# Design review: a minibinder for a Paenibacillus DUF5348 protein

A loop arginine stood out at this site on the Paenibacillus DUF5348 domain-containing protein, with tyrosines and acidic side chains of a 68-residue minibinder gathered around it. Every binding verdict here came from evaluating predicted interfaces, and nothing was measured.

Target sequence: MKVMNEFYYLRELSRDEINSMFDKLTEIWDISNHYWFPLYDTNVNSVIAFDSVAFESHFGFVKLREILNDINEIIEIRESRYKGYIVKLESFEPSYESIGEGYWFDENMNWIIYCSHEGSTTFGGEWLINSIKNDWNDWEKHIFYVTQ

Starting binder: RVSKAKRMAIYAVEDAYFERVGVEGATLDGYLEFLAENGIDVEPDEVDEVRQMLENYANVLLALQALR

The two are predicted to dock like this:
């Protein structure tokens, strides 16, 4: 088995920390009113979802890390496992395949990333969204839409 | 893709696997056998996703050991 980037996970969050952070995410990002995918029934205005495969393969994690270059530590919460960690920006690759449904965000919750089982990667935060749009020529073709 | 229900079932037993073999003893083939023992059948087209799940959790455990 190949083990990569042993120093990516900096600290495990306590249950109390995870509980507190979910409360804040609910307040700021409206996550408790709906499974945070798709964002069609949320009142938060600064969110967009992209097809995960397109985001990961066309935009890519390298460009994402370049956008986030001033942020050293990121909070990762794994929804299904109810586990949380502090992780490093170096080697940061938010994806569903490795952790399942999960959230990543900065300490002040100015931005958020969510990966869904349905194959969407959702971004919250006007600065982050605009940065992605500016560096992704055809981003409009990759918006993830829910069909009923 | 591994179904959401199957992912949840795998998560429920992955700690027990690492307790049994340790992070150094973890292998994909051993994990697949362990999952089968626990009633979780991994289809051929699901193996790559299960490998990523195993490797990610091994990385977590190794990182947390190194911080001590």

That arginine was target R81, met by binder Y11, E14, D15 and Y57. The binder's N-terminus and helix 1 also reached target Y96, E97, E101 and H117, while helix 3 lay along the target's N-terminal segment and nearby strands. Each candidate introduced binder mutations into the incumbent, the best design up to that point.

## 1. A58->S

A58->S, in helix 3, left predicted affinity essentially unchanged. The alanine had only grazed target M1 and V3, and the serine found no lasting partner for its hydroxyl. Binder A63 and A66 picked up packing against target F7 without evident benefit, so the starting design remained the incumbent.

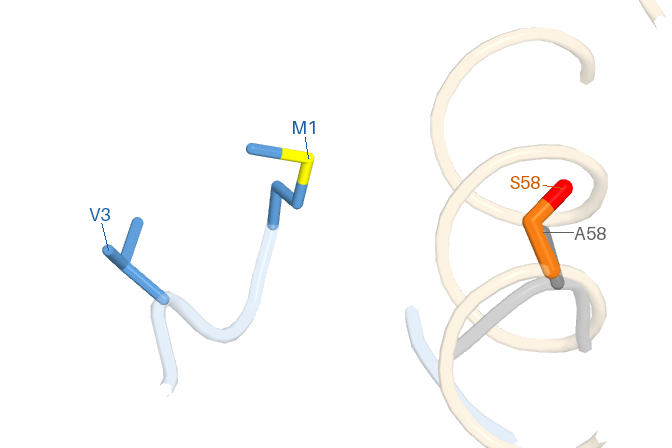
Binder A58->S is shown near target M1 and V3, with the old side chain gray, the new one orange and target residues blue. The close-ups each come from a single predicted structure, whose polar contacts are dashed; the discussion ignores those that don't recur across predictions.

## 2. A26->F and Y57->W

Combining A26->F in a loop with Y57->W in helix 3 was expected to enhance affinity. Y57 had hydrogen-bonded to target R81, whereas the tryptophan rested against target R81 and K83. A broad indole can suit the long side chains of arginine and lysine. F26 made no consistent contact where alanine had brushed target M1.

Elsewhere, binder E49 and Q52 gained packing on target E97 and S98 respectively, while some packing on target S80, R81 and M1 disappeared. Neither mutation could be credited alone, and both were carried forward.

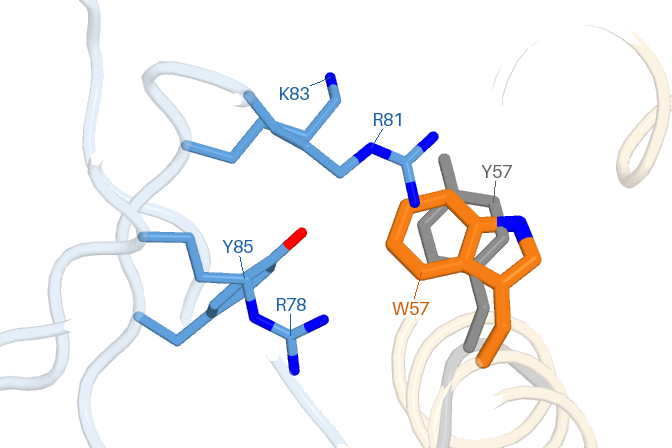
Binder Y57->W is shown with target R78, R81, K83 and Y85.

## 3. N56->W

With N56->W in helix 3, predicted affinity fell sharply. The asparagine had hydrogen-bonded to target Y9 and R78 and sat against target S98, but the mutant could not be placed reliably. Tryptophan was probably too bulky for this polar spot and unable to reproduce an amide's paired donor and acceptor. N56 stayed.

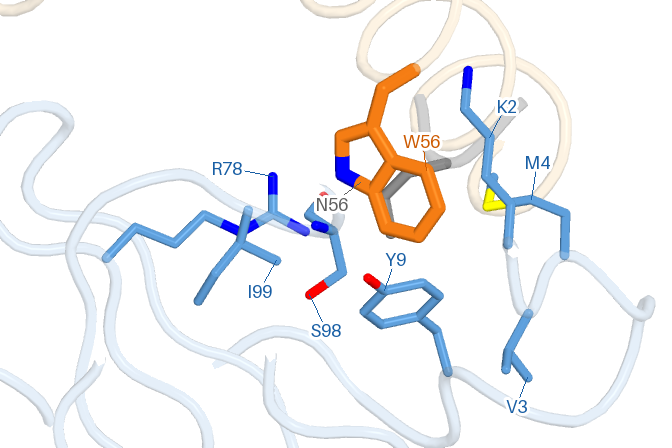
Binder N56->W appears among target residues including Y9, R78 and S98.

## 4. N59->L

The helix 3 mutation N59->L ranked far worse. In the incumbent, N59 had only skimmed target K2, V3, M4 and Y9, and leucine left the binding arrangement uncertain. Such light contacts did not explain the loss, although the starting design's hydrogen bond from N59 to the target M4 backbone suggested that a small polar group suited this position. The candidate was dropped.

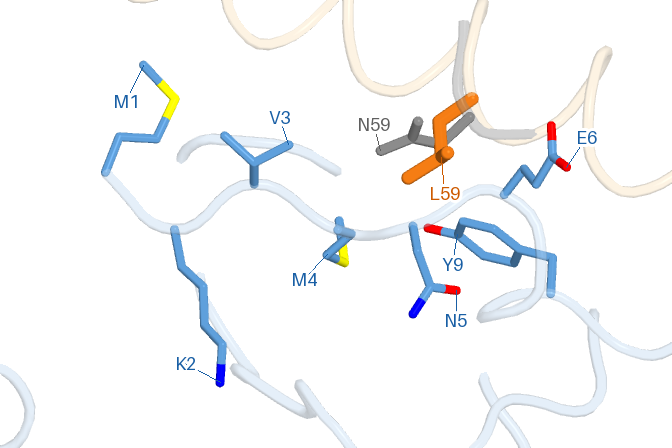
Binder N59->L is drawn beside the target's N-terminal segment, including K2, V3, M4 and Y9.

## 5. S3->L and A66->V

Together, S3->L in the opening loop and A66->V in helix 3 were predicted to be severely damaging. S3 had been at the fringe of target H117, and A66 had lacked a regular partner. No dependable complex emerged, and the old contacts pointed to neither mutation as the cause. Both were discarded.

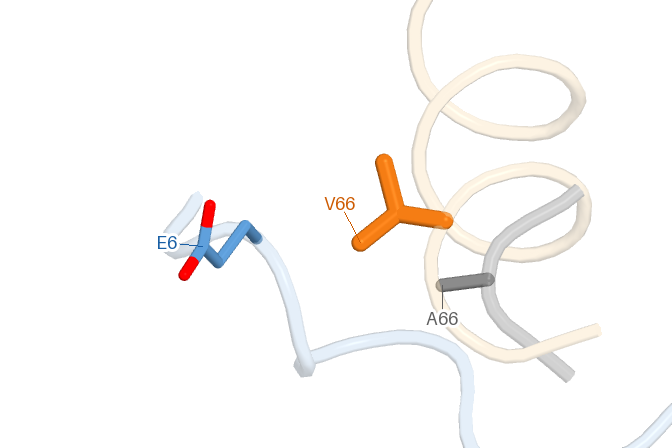
Binder A66->V is shown near target E6.

## 6. R1->K and R7->Q

R1->K at the N-terminus, paired with R7->Q in helix 1, was expected to reduce affinity greatly. R1 had formed a salt bridge with target E97, lain against target Y96 and H117, and hydrogen-bonded to the latter's backbone. R7 had also packed against target Y96 and bonded to the backbone of target Y96 and E97.

The candidate had no trustworthy docking. Shorter side chains without guanidinium groups may have been unable to sustain that network, though this comparison could not separate the mutations. The incumbent held.

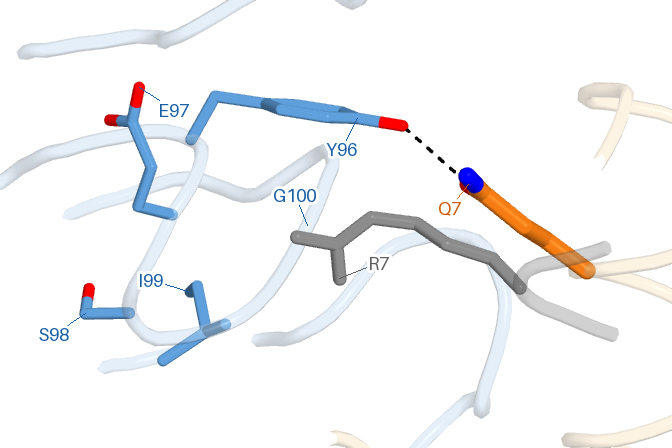
Binder R7->Q is shown with the target loop from Y96 to G100.

## 7. R1->K and A63->G

When R1->K was combined with A63->G in helix 3, predicted affinity rose. Lysine kept the packing and backbone hydrogen bond at target H117 but gave up target Y96 and E97. Where A63 had pressed on target Y9, glycine only brushed that ring and target E6.

Along helix 3, N56 gained packing on target Y9, A58 met target M4, and N59 bonded to the target N5 backbone. Binder Y11, Q52 and W57 lost contacts with target I99, S98 and R81 respectively. Removing a methyl group may have let the helix settle differently, but neither mutation was isolated. Both entered the incumbent, which made R7->Q the likelier cause of the previous loss.

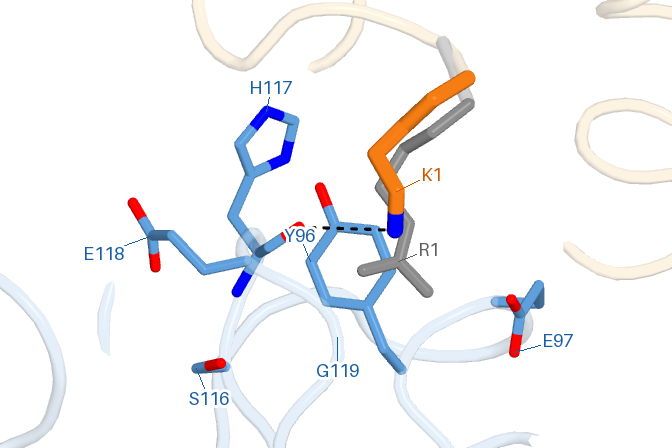
Binder R1->K appears with target residues including Y96, E97 and H117.

## 8. L67->G

L67->G, near the end of helix 3, was predicted to be advantageous. Leucine had leaned on target L10, while glycine held no persistent contact and nothing was gained elsewhere. The contacts therefore left the improvement unexplained. This candidate became the incumbent.

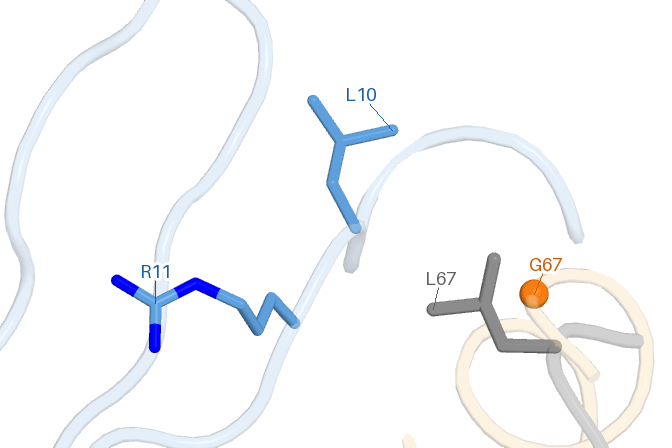
Binder L67->G is drawn next to target L10 and R11.

## 9. M53->Y

The candidate carrying M53->Y in helix 3 ranked far below the incumbent. Methionine had made only glancing contact with target E97 and S98, yet tyrosine yielded no credible placement. A rigid ring may have lacked room where a slender, neutral chain had fitted. M53 was retained.

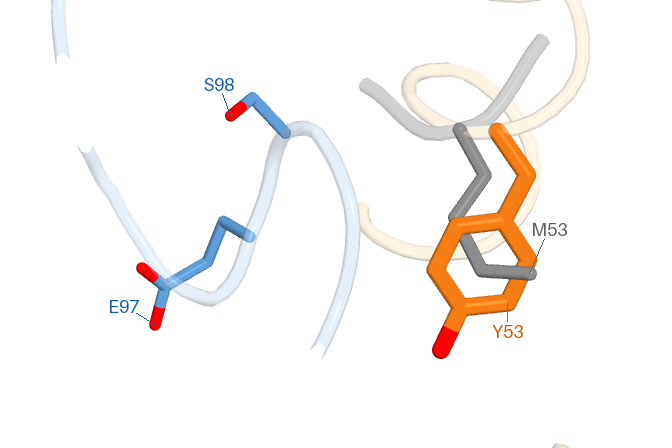
Binder M53->Y is shown beside target E97 and S98.

## 10. K4->M and L64->I

After K4->M in helix 1 and L64->I in helix 3, predicted affinity fell steeply. Methionine preserved the packing on target H117 but, being uncharged, lost the salt bridge to target E101. Isoleucine stayed against target E12 and lost leucine's contact with target R11. Either loss could have mattered, and neither mutation was kept.

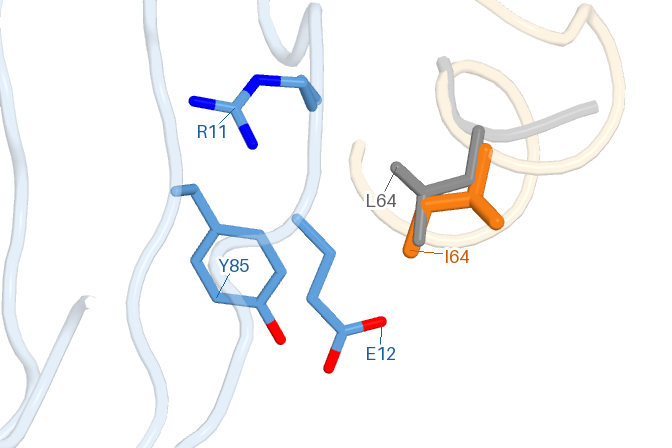
Binder L64->I appears with target R11, E12 and Y85.

## 11. Y11->T and G63->N

Y11->T in helix 1 with G63->N in helix 3 was predicted to be highly damaging. Threonine still touched target R81, as tyrosine had. Asparagine replaced glycine's faint contacts with hydrogen bonds to the backbone of target N5, E6, Y8 and Y9, plus packing on target E6, F7 and Y9.

Binder K4 also gained packing on target E101, but E49, N56 and A58 lost theirs on target E97, Y9 and M4 respectively. The new bonds may have come at the expense of helix 3's seating, or the missing aromatic ring may have been costly. The pair was rejected.

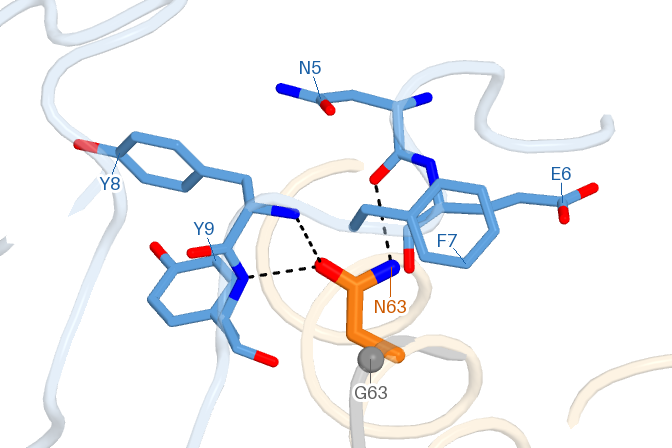
Binder G63->N is shown along target N5 through Y9.

## 12. K1->V

At the N-terminus, K1->V was expected to reduce affinity. In this incumbent the lysine only skirted target Y96 and H117, and valine kept just a faint touch on the latter. Binder R7 gained packing on target G100. Lost reach or positive charge near an acidic patch was a possible cause, though the contacts gave little evidence. K1 remained.

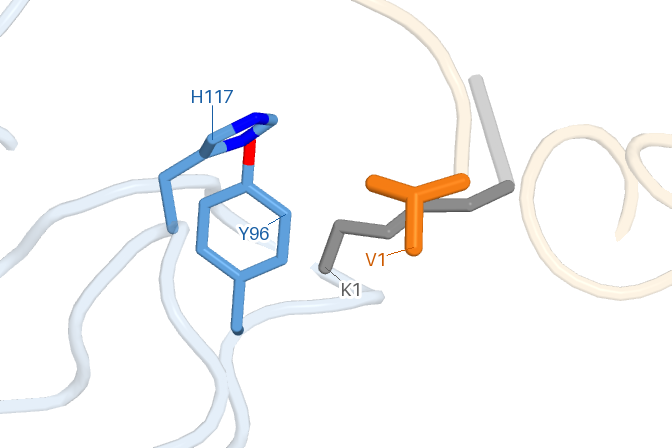
Binder K1->V is drawn with target Y96 and H117.

## 13. K1->M and N59->R

The combination of N-terminal K1->M and helix 3 N59->R ranked worse. Methionine packed more fully against target Y96 and H117. Arginine lay against target V3, Y8 and Y9 but lost asparagine's packing and backbone hydrogen bond at target N5.

Binder G63 gained a backbone hydrogen bond with target E6 and A66 reached target F7, while A58 left target M4. The result was consistent with a preference for K1, N59 or both, and the incumbent stood.

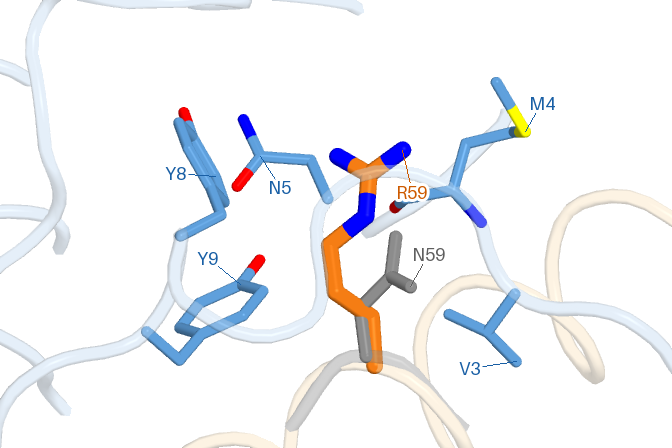
Binder N59->R appears among target V3, M4, N5, Y8 and Y9.

## 14. A66->G

A66->G in helix 3 brought a large fall in predicted affinity. Locally, a marginal contact with target E6 merely gave way to one with target F7. Farther away, binder A58 lost target M4, and N59 lost its packing and hydrogen bond at target N5. With glycines already at binder positions 63 and 67, another may have loosened the helix too much. Alanine was kept.

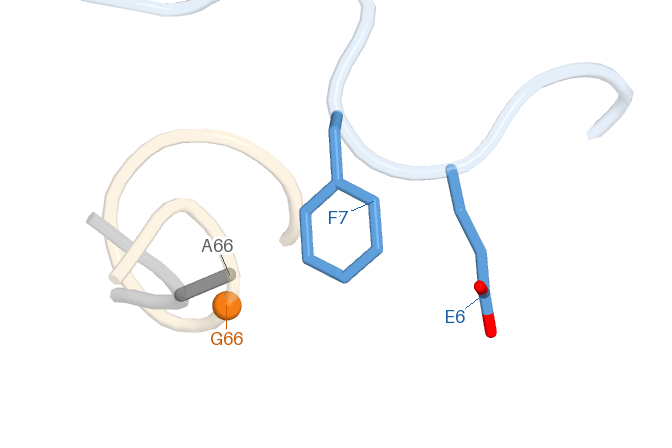
Binder A66->G is shown near target E6 and F7.

## 15. K4->E and L28->F

K4->E in helix 1, together with L28->F in helix 2, was expected to reduce affinity substantially. Glutamate hydrogen-bonded to target Y96, but it gave up packing on target H117 and put a negative charge beside target E101, formerly a salt-bridge partner. F28 lost leucine's slight contact with target M1. Charge repulsion was the more plausible explanation, though it was not tested alone. Neither mutation advanced.

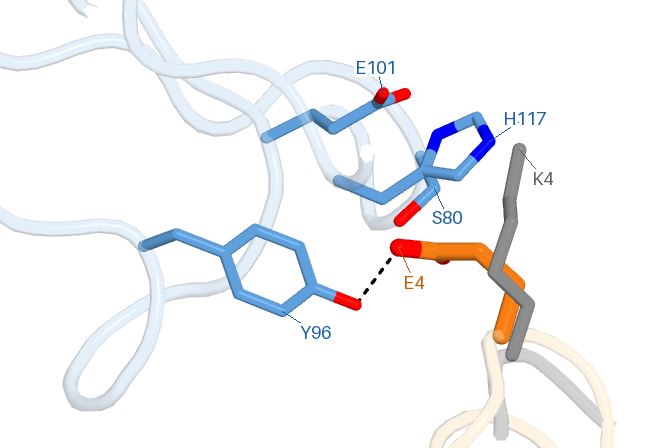
Binder K4->E is drawn with target S80, Y96, E101 and H117.

## 16. T27->I

With the loop mutation T27->I, predicted affinity fell. Threonine had lightly touched target M1, whereas isoleucine had no stable contact, and binder L54 also lost its packing on that methionine. Replacing a hydroxyl just before helix 2 may have disturbed the local structure. The incumbent was unchanged.

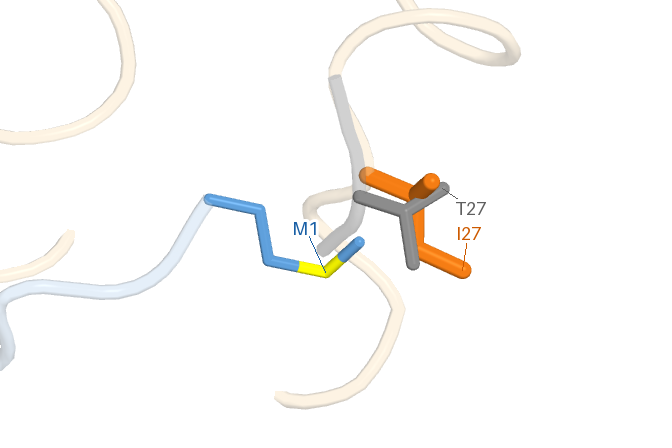
Binder T27->I is shown beside target M1.

## 17. L62->R

L62->R in helix 3 was predicted to be damaging. Leucine had nestled against target M4 and E6, while arginine engaged nothing consistently. Binder A66 gained target F7, but A58 lost target M4 and N59 lost its hold on target N5. A compact hydrophobic side chain probably helped seat this target segment, and L62 stayed.

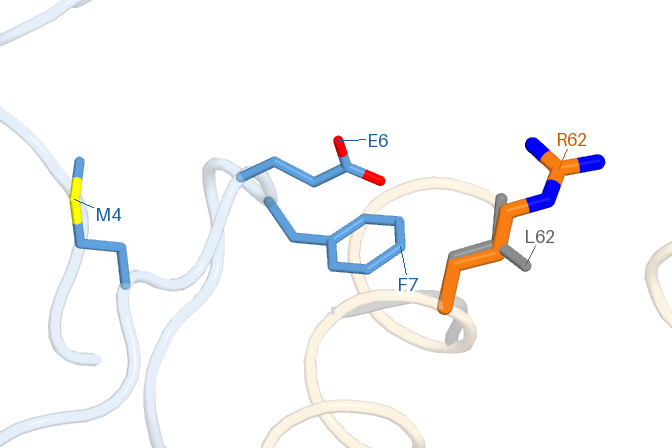
Binder L62->R appears with target M4, E6 and F7.

## 18. M53->R and L62->F

The helix 3 pair M53->R and L62->F ranked much worse. M53 had bordered target E97 and S98, and L62 had rested on target M4 and E6. The new complex was too uncertain to assign contacts. Either larger side chain might have fitted poorly, and the acidic target E97 nearby evidently did not rescue an arginine-bearing candidate. Both mutations were set aside.

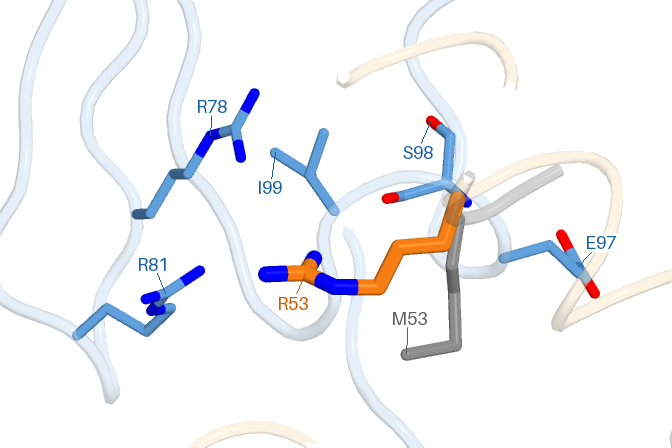
Binder M53->R, laid onto the earlier design's pose, is shown with target R78, R81, E97, S98 and I99.

## The resulting design

The best design overall was candidate 8, which carried R1->K, A26->F, Y57->W, A63->G and L67->G. It ranked far better than the start, and its interface was predicted with confidence.

Final binder: KVSKAKRMAIYAVEDAYFERVGVEGFTLDGYLEFLAENGIDVEPDEVDEVRQMLENWANVLLGLQAGR

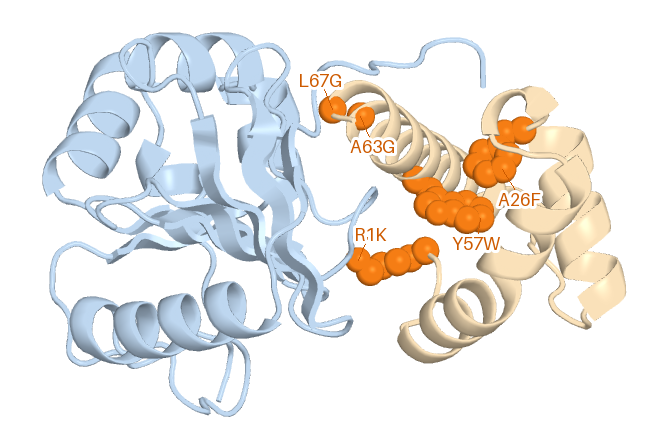
The whole final complex is shown with the target pale blue, the binder pale orange and side chains that differ from the start as orange spheres.

## What the predictions favored

On helix 3, the predictions favored small amides: N56 bonded to target Y9 and R78, and N59 to the target N5 backbone. A hydrophobic replacement at either position alone was predicted to be very costly. Aliphatic side chains surrounded them, with L54 on target M1, A58 on target M4, V60 on target Y9 and Y85, L62 on target M4 and E6, and L64 on target R11 and E12. Serine was tolerated at binder position 58, while L54 and V60 were never varied.

On helix 1, the favored designs kept positive side chains, with K4 paired to target E101 and R7 against target Y96 and E97. Binder Y11 and E14 offered target R81 a ring and a counter-charge. Evidence for K4, R7 and Y11 came only from paired mutations, as did that for F26, W57 and G63, and E14 went untested.

The predictions argued against an acid facing target E101, bulkier residues at binder positions 53 and 56, and valine at 1, isoleucine at 27 or arginine at 62. Glycine was favored at binder position 67 but strongly disfavored at 66. Several lower-ranked candidates gained local contacts while losing those at target M4 or N5, which suggested that keeping helix 3 seated along that segment mattered more than adding contacts.